# Reshaping a minibinder against a fructosamine kinase family protein

A tryptophan sat in a loop of our target, a fructosamine kinase family protein from Verrucomicrobiota, with an aspartate close by and a nonpolar patch alongside. Across this site lay the first helix of a 65-residue minibinder.

Here is the target: MWKTIEKAIEQAEGGRFEILNRSSIAGGCINDAQRLDGADTSYFVKTNDASFLPLFEAEADALREIAASKTIRVPSPICHGMATTDLAYLVLEYVEIGSGTASSQQSLGECLAHMHQERKPHYGWNKDNAIGSTPQPNQPEQDWAVFFRDQRLRFQFELAEKKGKRFRGSEHLLKEVPALLDGHDTFPSLLHGDLWGGNAACDREGNPFVFDPATYYGDRETDLAFTEMFGGFTADFRKAYVKIFPLDVGYQRRKILYNLYHLLNHFNIFGGGYASSAQRSIDELI

And here is the starting binder: MRRSLSAYYFRKYAKMHVNFFRHNDGDFTPEEVIEQFREFAEDNTDDPELAEQLLEEFEALLRKR

The two are predicted to dock like this:
Amino acid sequence: MWKTIEKAIEQAEGGRFEILNRSSIAGGCINDAQRLDGADTSYFVKTNDASFLPLFEAEADALREIAASKTIRVPSPICHGMATTDLAYLVLEYVEIGSGTASSQQSLGECLAHMHQERKPHYGWNKDNAIGSTPQPNQPEQDWAVFFRDQRLRFQFELAEKKGKRFRGSEHLLKEVPALLDGHDTFPSLLHGDLWGGNAACDREGNPFVFDPATYYGDRETDLAFTEMFGGFTADFRKAYVKIFPLDVGYQRRKILYNLYHLLNHFNIFGGGYASSAQRSIDELI
Amino acid sequence: MRRSLSAYYFRKYAKMHVNFFRHNDGDFTPEEVIEQFREFAEDNTDDPELAEQLLEEFEALLRKR
């Protein structure tokens, strides 16, 4: 399989490439994520079951779309395909992670604010993708409240029902989404879509970069809300962002609404106490 | 439809799950958090050796708190 990936890199880059060394990024499983070292260039390789090939294709397209905005650094997608009949791969540029600083957080906020100024006529994207392991629909829609209600919240509530969980007040909340978003100044912004501290870093020169996107065009405040959920983004990040692109009035309540999507997704992945957190958010919003 | 996840995604979800536990006021015991991750691993891979390795890594990450 590594000969297949080596040949695919040669074809994509238009020159010879020989794998001189392979190392695990997180230490452990050699087949899942590796750094590939050639003579002059290193790559990051993800592998997974063959059924993940469409998700790797969507990730490559998302990275290309963010890169085309020329606002924030992402790893360049190099190639993707089948390494064997059972194993899919995605090859990305390898970016060495440096130590975060106040300056790198300021730069992250500035770059993200510029990325969020990239816009499209409609919410959604040209294809469905995934957020983590969960399907994420992206059907084009003109109305943000309709999009968020139906393709974000309702979708997750229905997944929860398939697992036997019906949240109290969920249908009432869904009816209230248009009112909760009424008067909010928003447009279809290019999003990262999964922007928590594990998906943002800086390189060794202190330049910010993001990775593992769940990209679509949506309300920029959804990206910001998620940066607050797990830590990893400092006051320097937030100050730099809002200097360029101030938050709209009422953000604190919209943050609760927007992060409910992620709480529901975590419930659908992990179960347990995420249900309590999701229920508290529903109760506060209705 | 069940999808098999790579170790990369398991480790990412492990970090996310630990961060949520630490960020919240302790609605869970450490034992509950470990069992939630075990169930997640068992539901999302058919490789029991990988699942066990990832669970050991998760427990180590959790203890570093």

All the structures and binding outcomes here are computational predictions, not experimental measurements.

That tryptophan was the target's Trp196. The binder's Lys12 and Met16 rested against it, while the binder's Tyr8 and Lys12 engaged the target's Asp212. A script made each candidate by mutating the best design so far. Throughout, mutated residues belong to the binder, and the partners they touch belong to the target.

## Tyr9Val

Tyr9, on the first helix, only brushed the target's Lys46, Asn48, Phe56 and Glu59. With Tyr9Val, binding was expected to stay level with the starting design. Valine made no lasting contact, so the ring had probably contributed little in that pose. We kept the starting design.

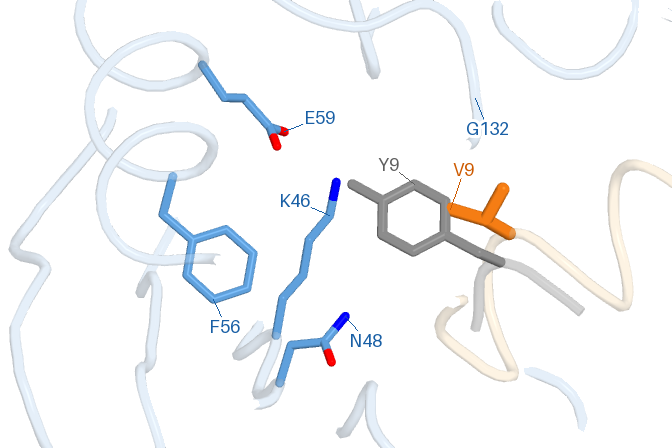
Tyr9Val near the target's Lys46, Asn48, Phe56 and Glu59, with the old side chain gray, the new one orange and target residues blue. These views use one predicted model apiece and draw its polar contacts as dashes; only those that persist from model to model count as bonds in the text.

## Met16Tyr

Met16, further along that helix, nestled against the target's Trp196, Phe230 and His266. I'd call Met16Tyr neutral for predicted binding. Tyrosine kept Trp196 and Phe230 but traded His266 for Gly197 and Gly198. The binder shifted, and its Asn19 left Phe230 while its Phe21 reached Gly273 and Tyr274. Gains and losses may have cancelled, and methionine stayed.

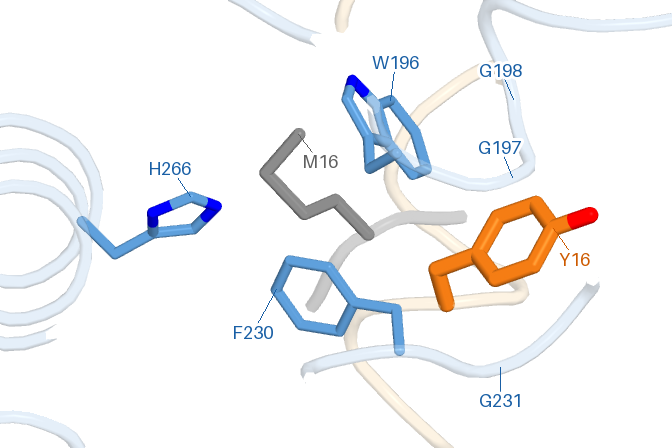
Met16Tyr among the target's Trp196, Gly197, Gly198, Phe230 and His266.

## Phe20Tyr

Phe20, also on the first helix, lay against the target's Met229, Phe230, Leu263 and Tyr274. Per the model, Phe20Tyr probably boosted affinity. The ring kept those neighbours, and its new hydroxyl hydrogen-bonded to Ser277. That was the likely benefit: a polar partner gained with no packing sacrificed. We carried Tyr20 forward.

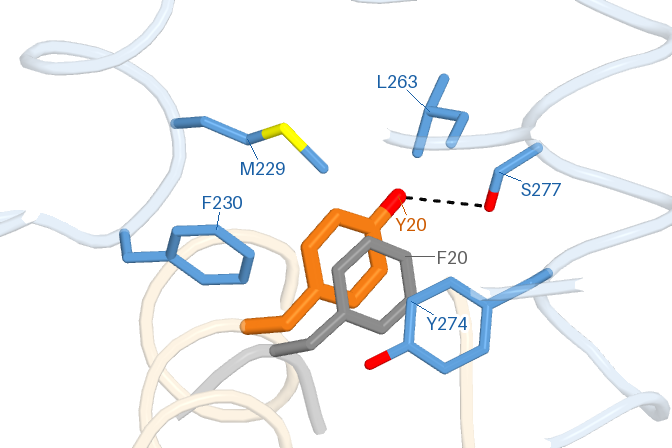
Phe20Tyr with the target's Met229, Phe230, Leu263, Tyr274 and Ser277.

## Gln36Glu

Gln36, on the second helix, grazed the target from Phe270 through Tyr274. In predicted binding, Gln36Glu made the binder inferior to the best design so far. Glutamate did meet Gly272 and hydrogen-bond to the Gly273 backbone. But the binder's Tyr13 lost a hydrogen bond to Ser133, and its Phe28 left Tyr274, which may have outweighed the gain. Glutamine stayed.

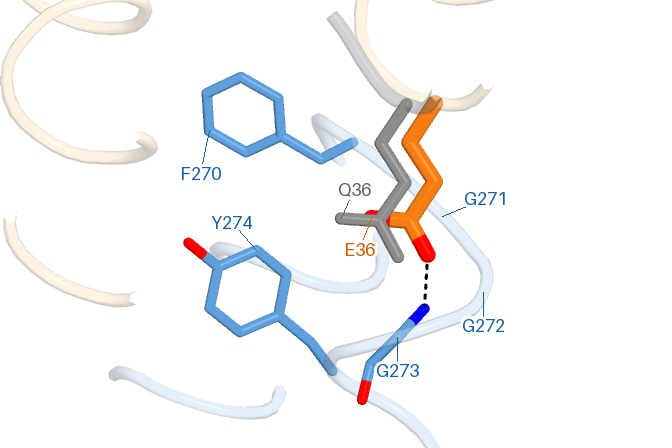
Gln36Glu beside the target's stretch from Phe270 to Tyr274.

## Lys12Gln, Asn24Gly and Gln36Val

Lys12 leaned on the target's Trp196, hydrogen-bonded to Asn199 and formed a salt bridge with Asp212. Asn24, in a loop, skimmed Met229, and Gln36 skimmed Phe270 through Tyr274. With all three mutated, binding was expected to decrease, and we dropped the candidate. The model could not place the binder reliably. I suspect the lost lysine charge, though no candidate tested that alone.

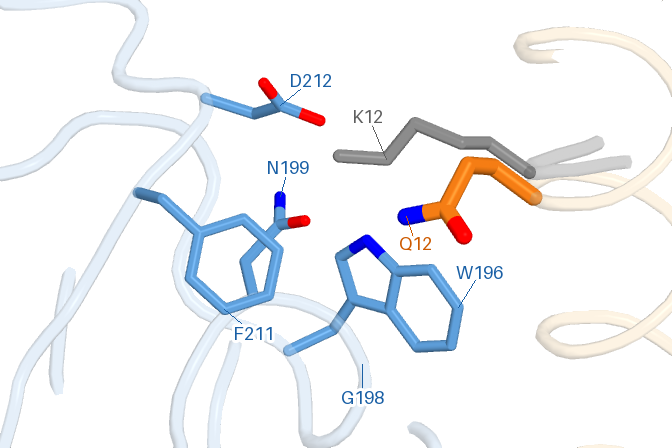
Lys12Gln with the target's Trp196, Asn199 and Asp212.

## His23Asn

His23, late in the first helix, hydrogen-bonded to the target's Glu228 backbone and rested on Met229 and Phe230. I'd call His23Asn a predicted loser for binding. Asparagine only just reached Phe230 and Gly231. Histidine's ring apparently supplied reach and packing surface that the shorter amide could not, so it stayed.

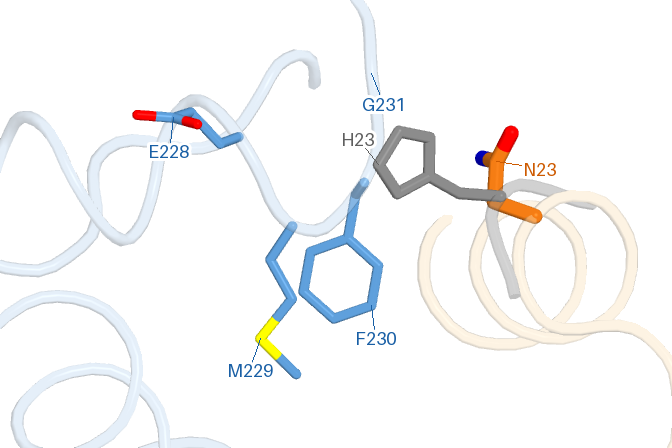
His23Asn near the target's Glu228, Met229, Phe230 and Gly231.

## Ser4Arg, Tyr20Trp and Phe40Ile

Ser4, in the opening loop, hardly met the target's Asn48. Tyr20 held its nonpolar patch and Ser277, while Phe40, on the second helix, covered Ile269 and Phe270. Per the model, these mutations together probably lowered affinity, and we set them aside.

The binder moved. Arg4 merely brushed Phe52 and Ser133, Trp20 lost Met229 and the Ser277 hydrogen bond, and Ile40 kept only Phe270. The binder's Tyr13 also lost its hydrogen bonds to Ser133. The bulkier tryptophan may have forced the shift, but we could not separate the three effects.

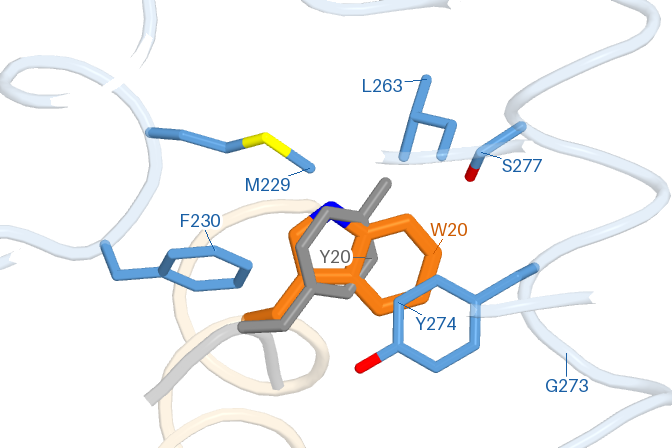
Tyr20Trp among the target's Met229, Phe230, Leu263, Tyr274 and Ser277.

## Asp27Glu

Asp27, in the loop after the first helix, hydrogen-bonded to the target's Ser277 and formed a salt bridge with Arg280. In modelled binding, Asp27Glu made the binder superior to the best design so far. Glutamate kept the same partners, so the local contacts did not explain the gain. Perhaps its extra carbon let the binder settle more comfortably, since the binder's His23 now reached Gly231 and its Tyr8 backbone bonded to Asp32. We kept Glu27.

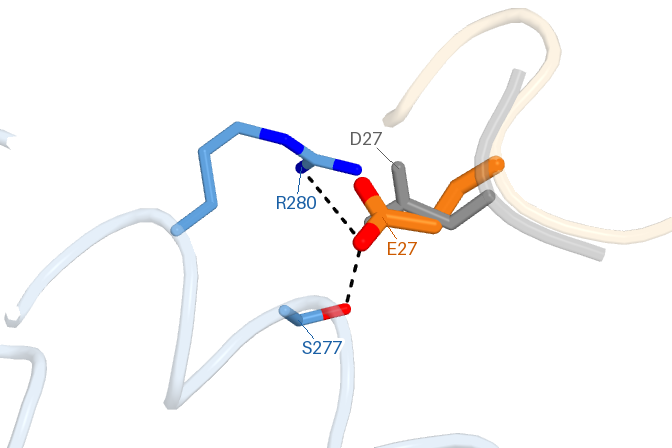
Asp27Glu with the target's Ser277 and Arg280.

## Tyr9Leu

By now, Tyr9 rested on the target's Phe52 and Gly132. With Tyr9Leu, binding was expected to increase over the best design so far. Leucine sat against Gly132 and Ser133, and the binder's Met16 picked up Phe226. Leucine favors helices and reaches further than valine, which had been neutral in the starting design, so it may have fitted this spot better. It went forward.

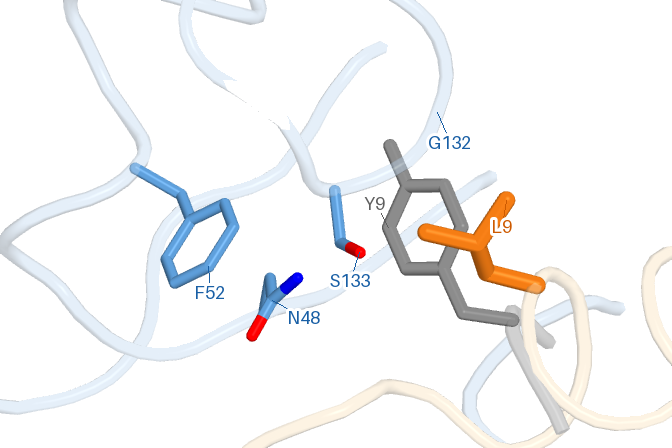
Tyr9Leu near the target's Phe52, Gly132 and Ser133.

## Ser4Asp, Ser6Gly and Lys15Tyr

In the opening loop, Ser4 grazed the target's Asn48, and Ser6 grazed Asp32 and Asn48. Lys15, on the first helix, lay against Trp196. I'd call this combination a predicted winner for binding, and all three mutations went forward.

The contacts offered little explanation. Asp4 only brushed Ile30, Gly6 only brushed Asp32, and Tyr15 had no stable partner. The binder's Asp47 gained Cys29, but its Arg11 lost a bond to the Gly27 backbone, and its Tyr13 lost Phe270 and a bond to Ser133. No single mutation could take the credit.

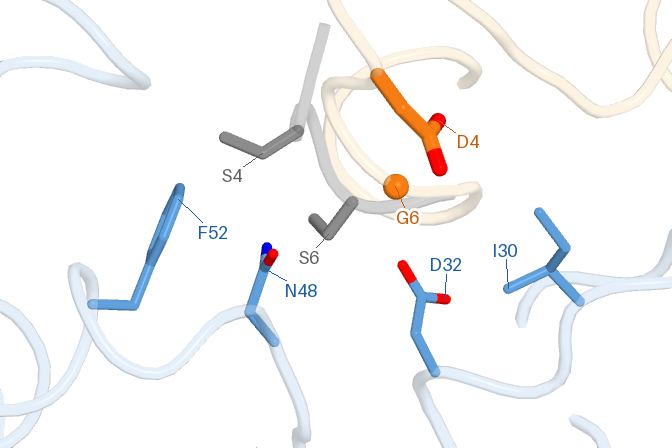
Ser6Gly and Ser4Asp near the target's Ile30, Asp32 and Asn48.

## Gln36Glu in the updated binder

Gln36 now lightly touched the target's Phe270 and Gly273. Per the model, Gln36Glu probably left affinity unchanged this time. Glutamate again met Gly272 and bonded to the Gly273 backbone, while the binder's His23 lost Met229. In neither setting did the added hydrogen bond bring a predicted gain, perhaps because contacts loosened elsewhere. We retained glutamine.

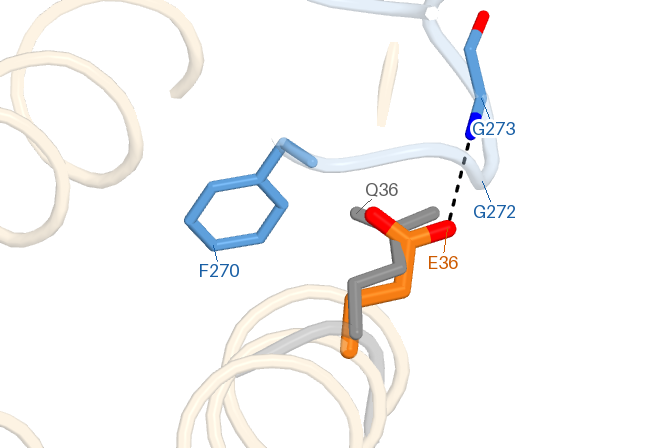
Gln36Glu with the target's Phe270, Gly272 and Gly273.

## Tyr15Lys, Met16Gln and Phe28Met

Tyr15 had no regular partner. Met16 sat among the target's Trp196, Phe226, Phe230 and His266, and Phe28, in a loop, covered Gly273 and Tyr274. For predicted binding, this trio was inferior to the best design so far, and we discarded it.

Lys15 regained Trp196, and Met28 kept the phenylalanine's partners. Gln16 hydrogen-bonded to His266 but lost Phe226. Placing an amide among aromatic rings may have been costly, though the other mutations could have contributed.

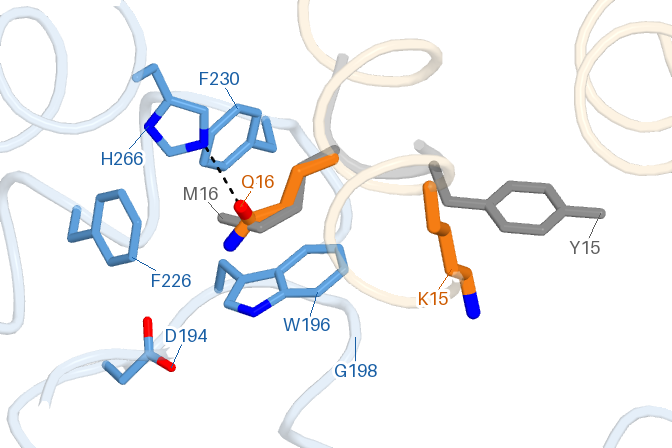
Met16Gln and Tyr15Lys near the target's Trp196, Phe226, Phe230 and His266.

## Leu9Phe, Tyr13Leu and Phe28Ile

Leu9 touched the target's Phe52 and Gly132. Tyr13, on the same helix, bonded to the Ser133 backbone and leaned on Ile269, while Phe28 covered Gly273 and Tyr274. With these mutations, binding was expected to fall far below the best design so far, and none was kept.

Phe9 still packed, against Gly132 and Ser133. But Leu13 had no hydroxyl for the hydrogen bond and only skimmed the surface, and Ile28 lost steady contact. Shortening both aromatic side chains plausibly removed important support.

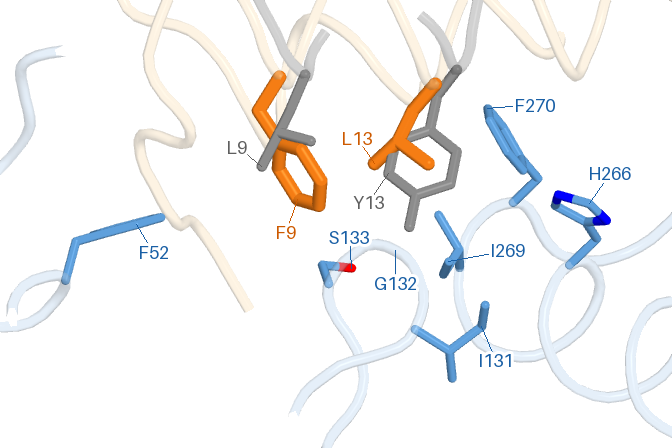
Tyr13Leu and Leu9Phe near the target's Phe52, Gly132, Ser133 and Ile269.

## Phe28Leu, Asn44Glu and Glu49Gln

Phe28 lay on the target's Gly273 and Tyr274. Asn44, on the second helix, grazed Ile269, and Glu49, on the third, rested on Cys29. I'd call this set a heavy loser for predicted binding, and we dropped it.

None of the new residues held a lasting contact, and the binder's Glu27 lost its bond to Ser277. Like isoleucine, leucine may have been too short at position 28, although neither was tested alone.

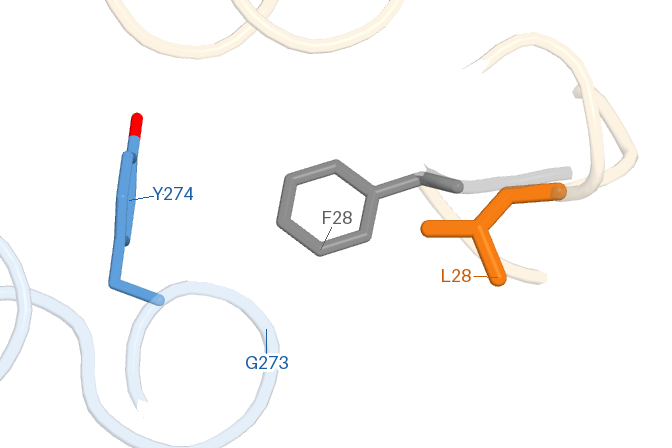
Phe28Leu beside the target's Gly273 and Tyr274.

## The resulting design

The overall best carried Ser4Asp, Ser6Gly, Tyr9Leu, Lys15Tyr, Phe20Tyr and Asp27Glu. It was predicted to bind far better than the starting design, with a confidently modelled interface.

Here is its sequence: MRRDLGAYLFRKYAYMHVNYFRHNDGEFTPEEVIEQFREFAEDNTDDPELAEQLLEEFEALLRKR

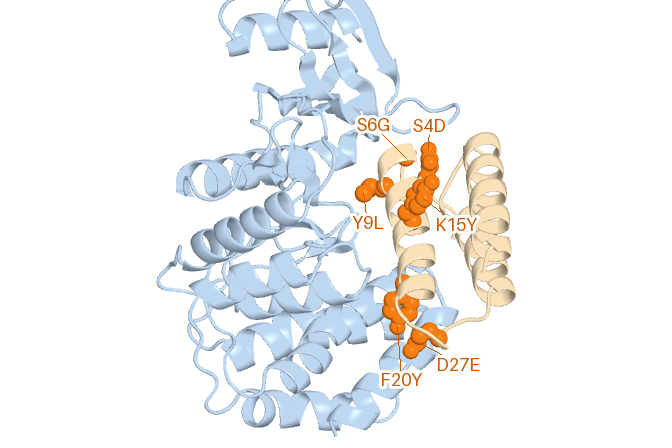
The final complex, with the target pale blue, the binder pale orange and side chains that differ from the start as orange spheres.

## What this target wants

The predictions favored a first helix combining packing with well-placed polar groups. The binder's Tyr8 and positively charged Lys12 engaged the target's Asp212, while leucine suited position 9, near Phe52 and Gly132. Tyr13 reached the target's Ser133 backbone, and Met16 fitted among the aromatic rings around Trp196, where tyrosine did about as well.

Further along, the models favored tyrosine at binder position 20, for packing plus a bond to the target's Ser277, and histidine at 23, for the Glu228 backbone. They preferred glutamate at 27, facing Arg280, and supported keeping phenylalanine at 28, over Gly273 and Tyr274.

The predictions argued against asparagine at binder position 23 and offered no reward for glutamate at 36. More tentatively, because these mutations came in groups, they discouraged removing the charge at 12, glutamine at 16, tryptophan at 20, and shorter, branched side chains at 13 and 28.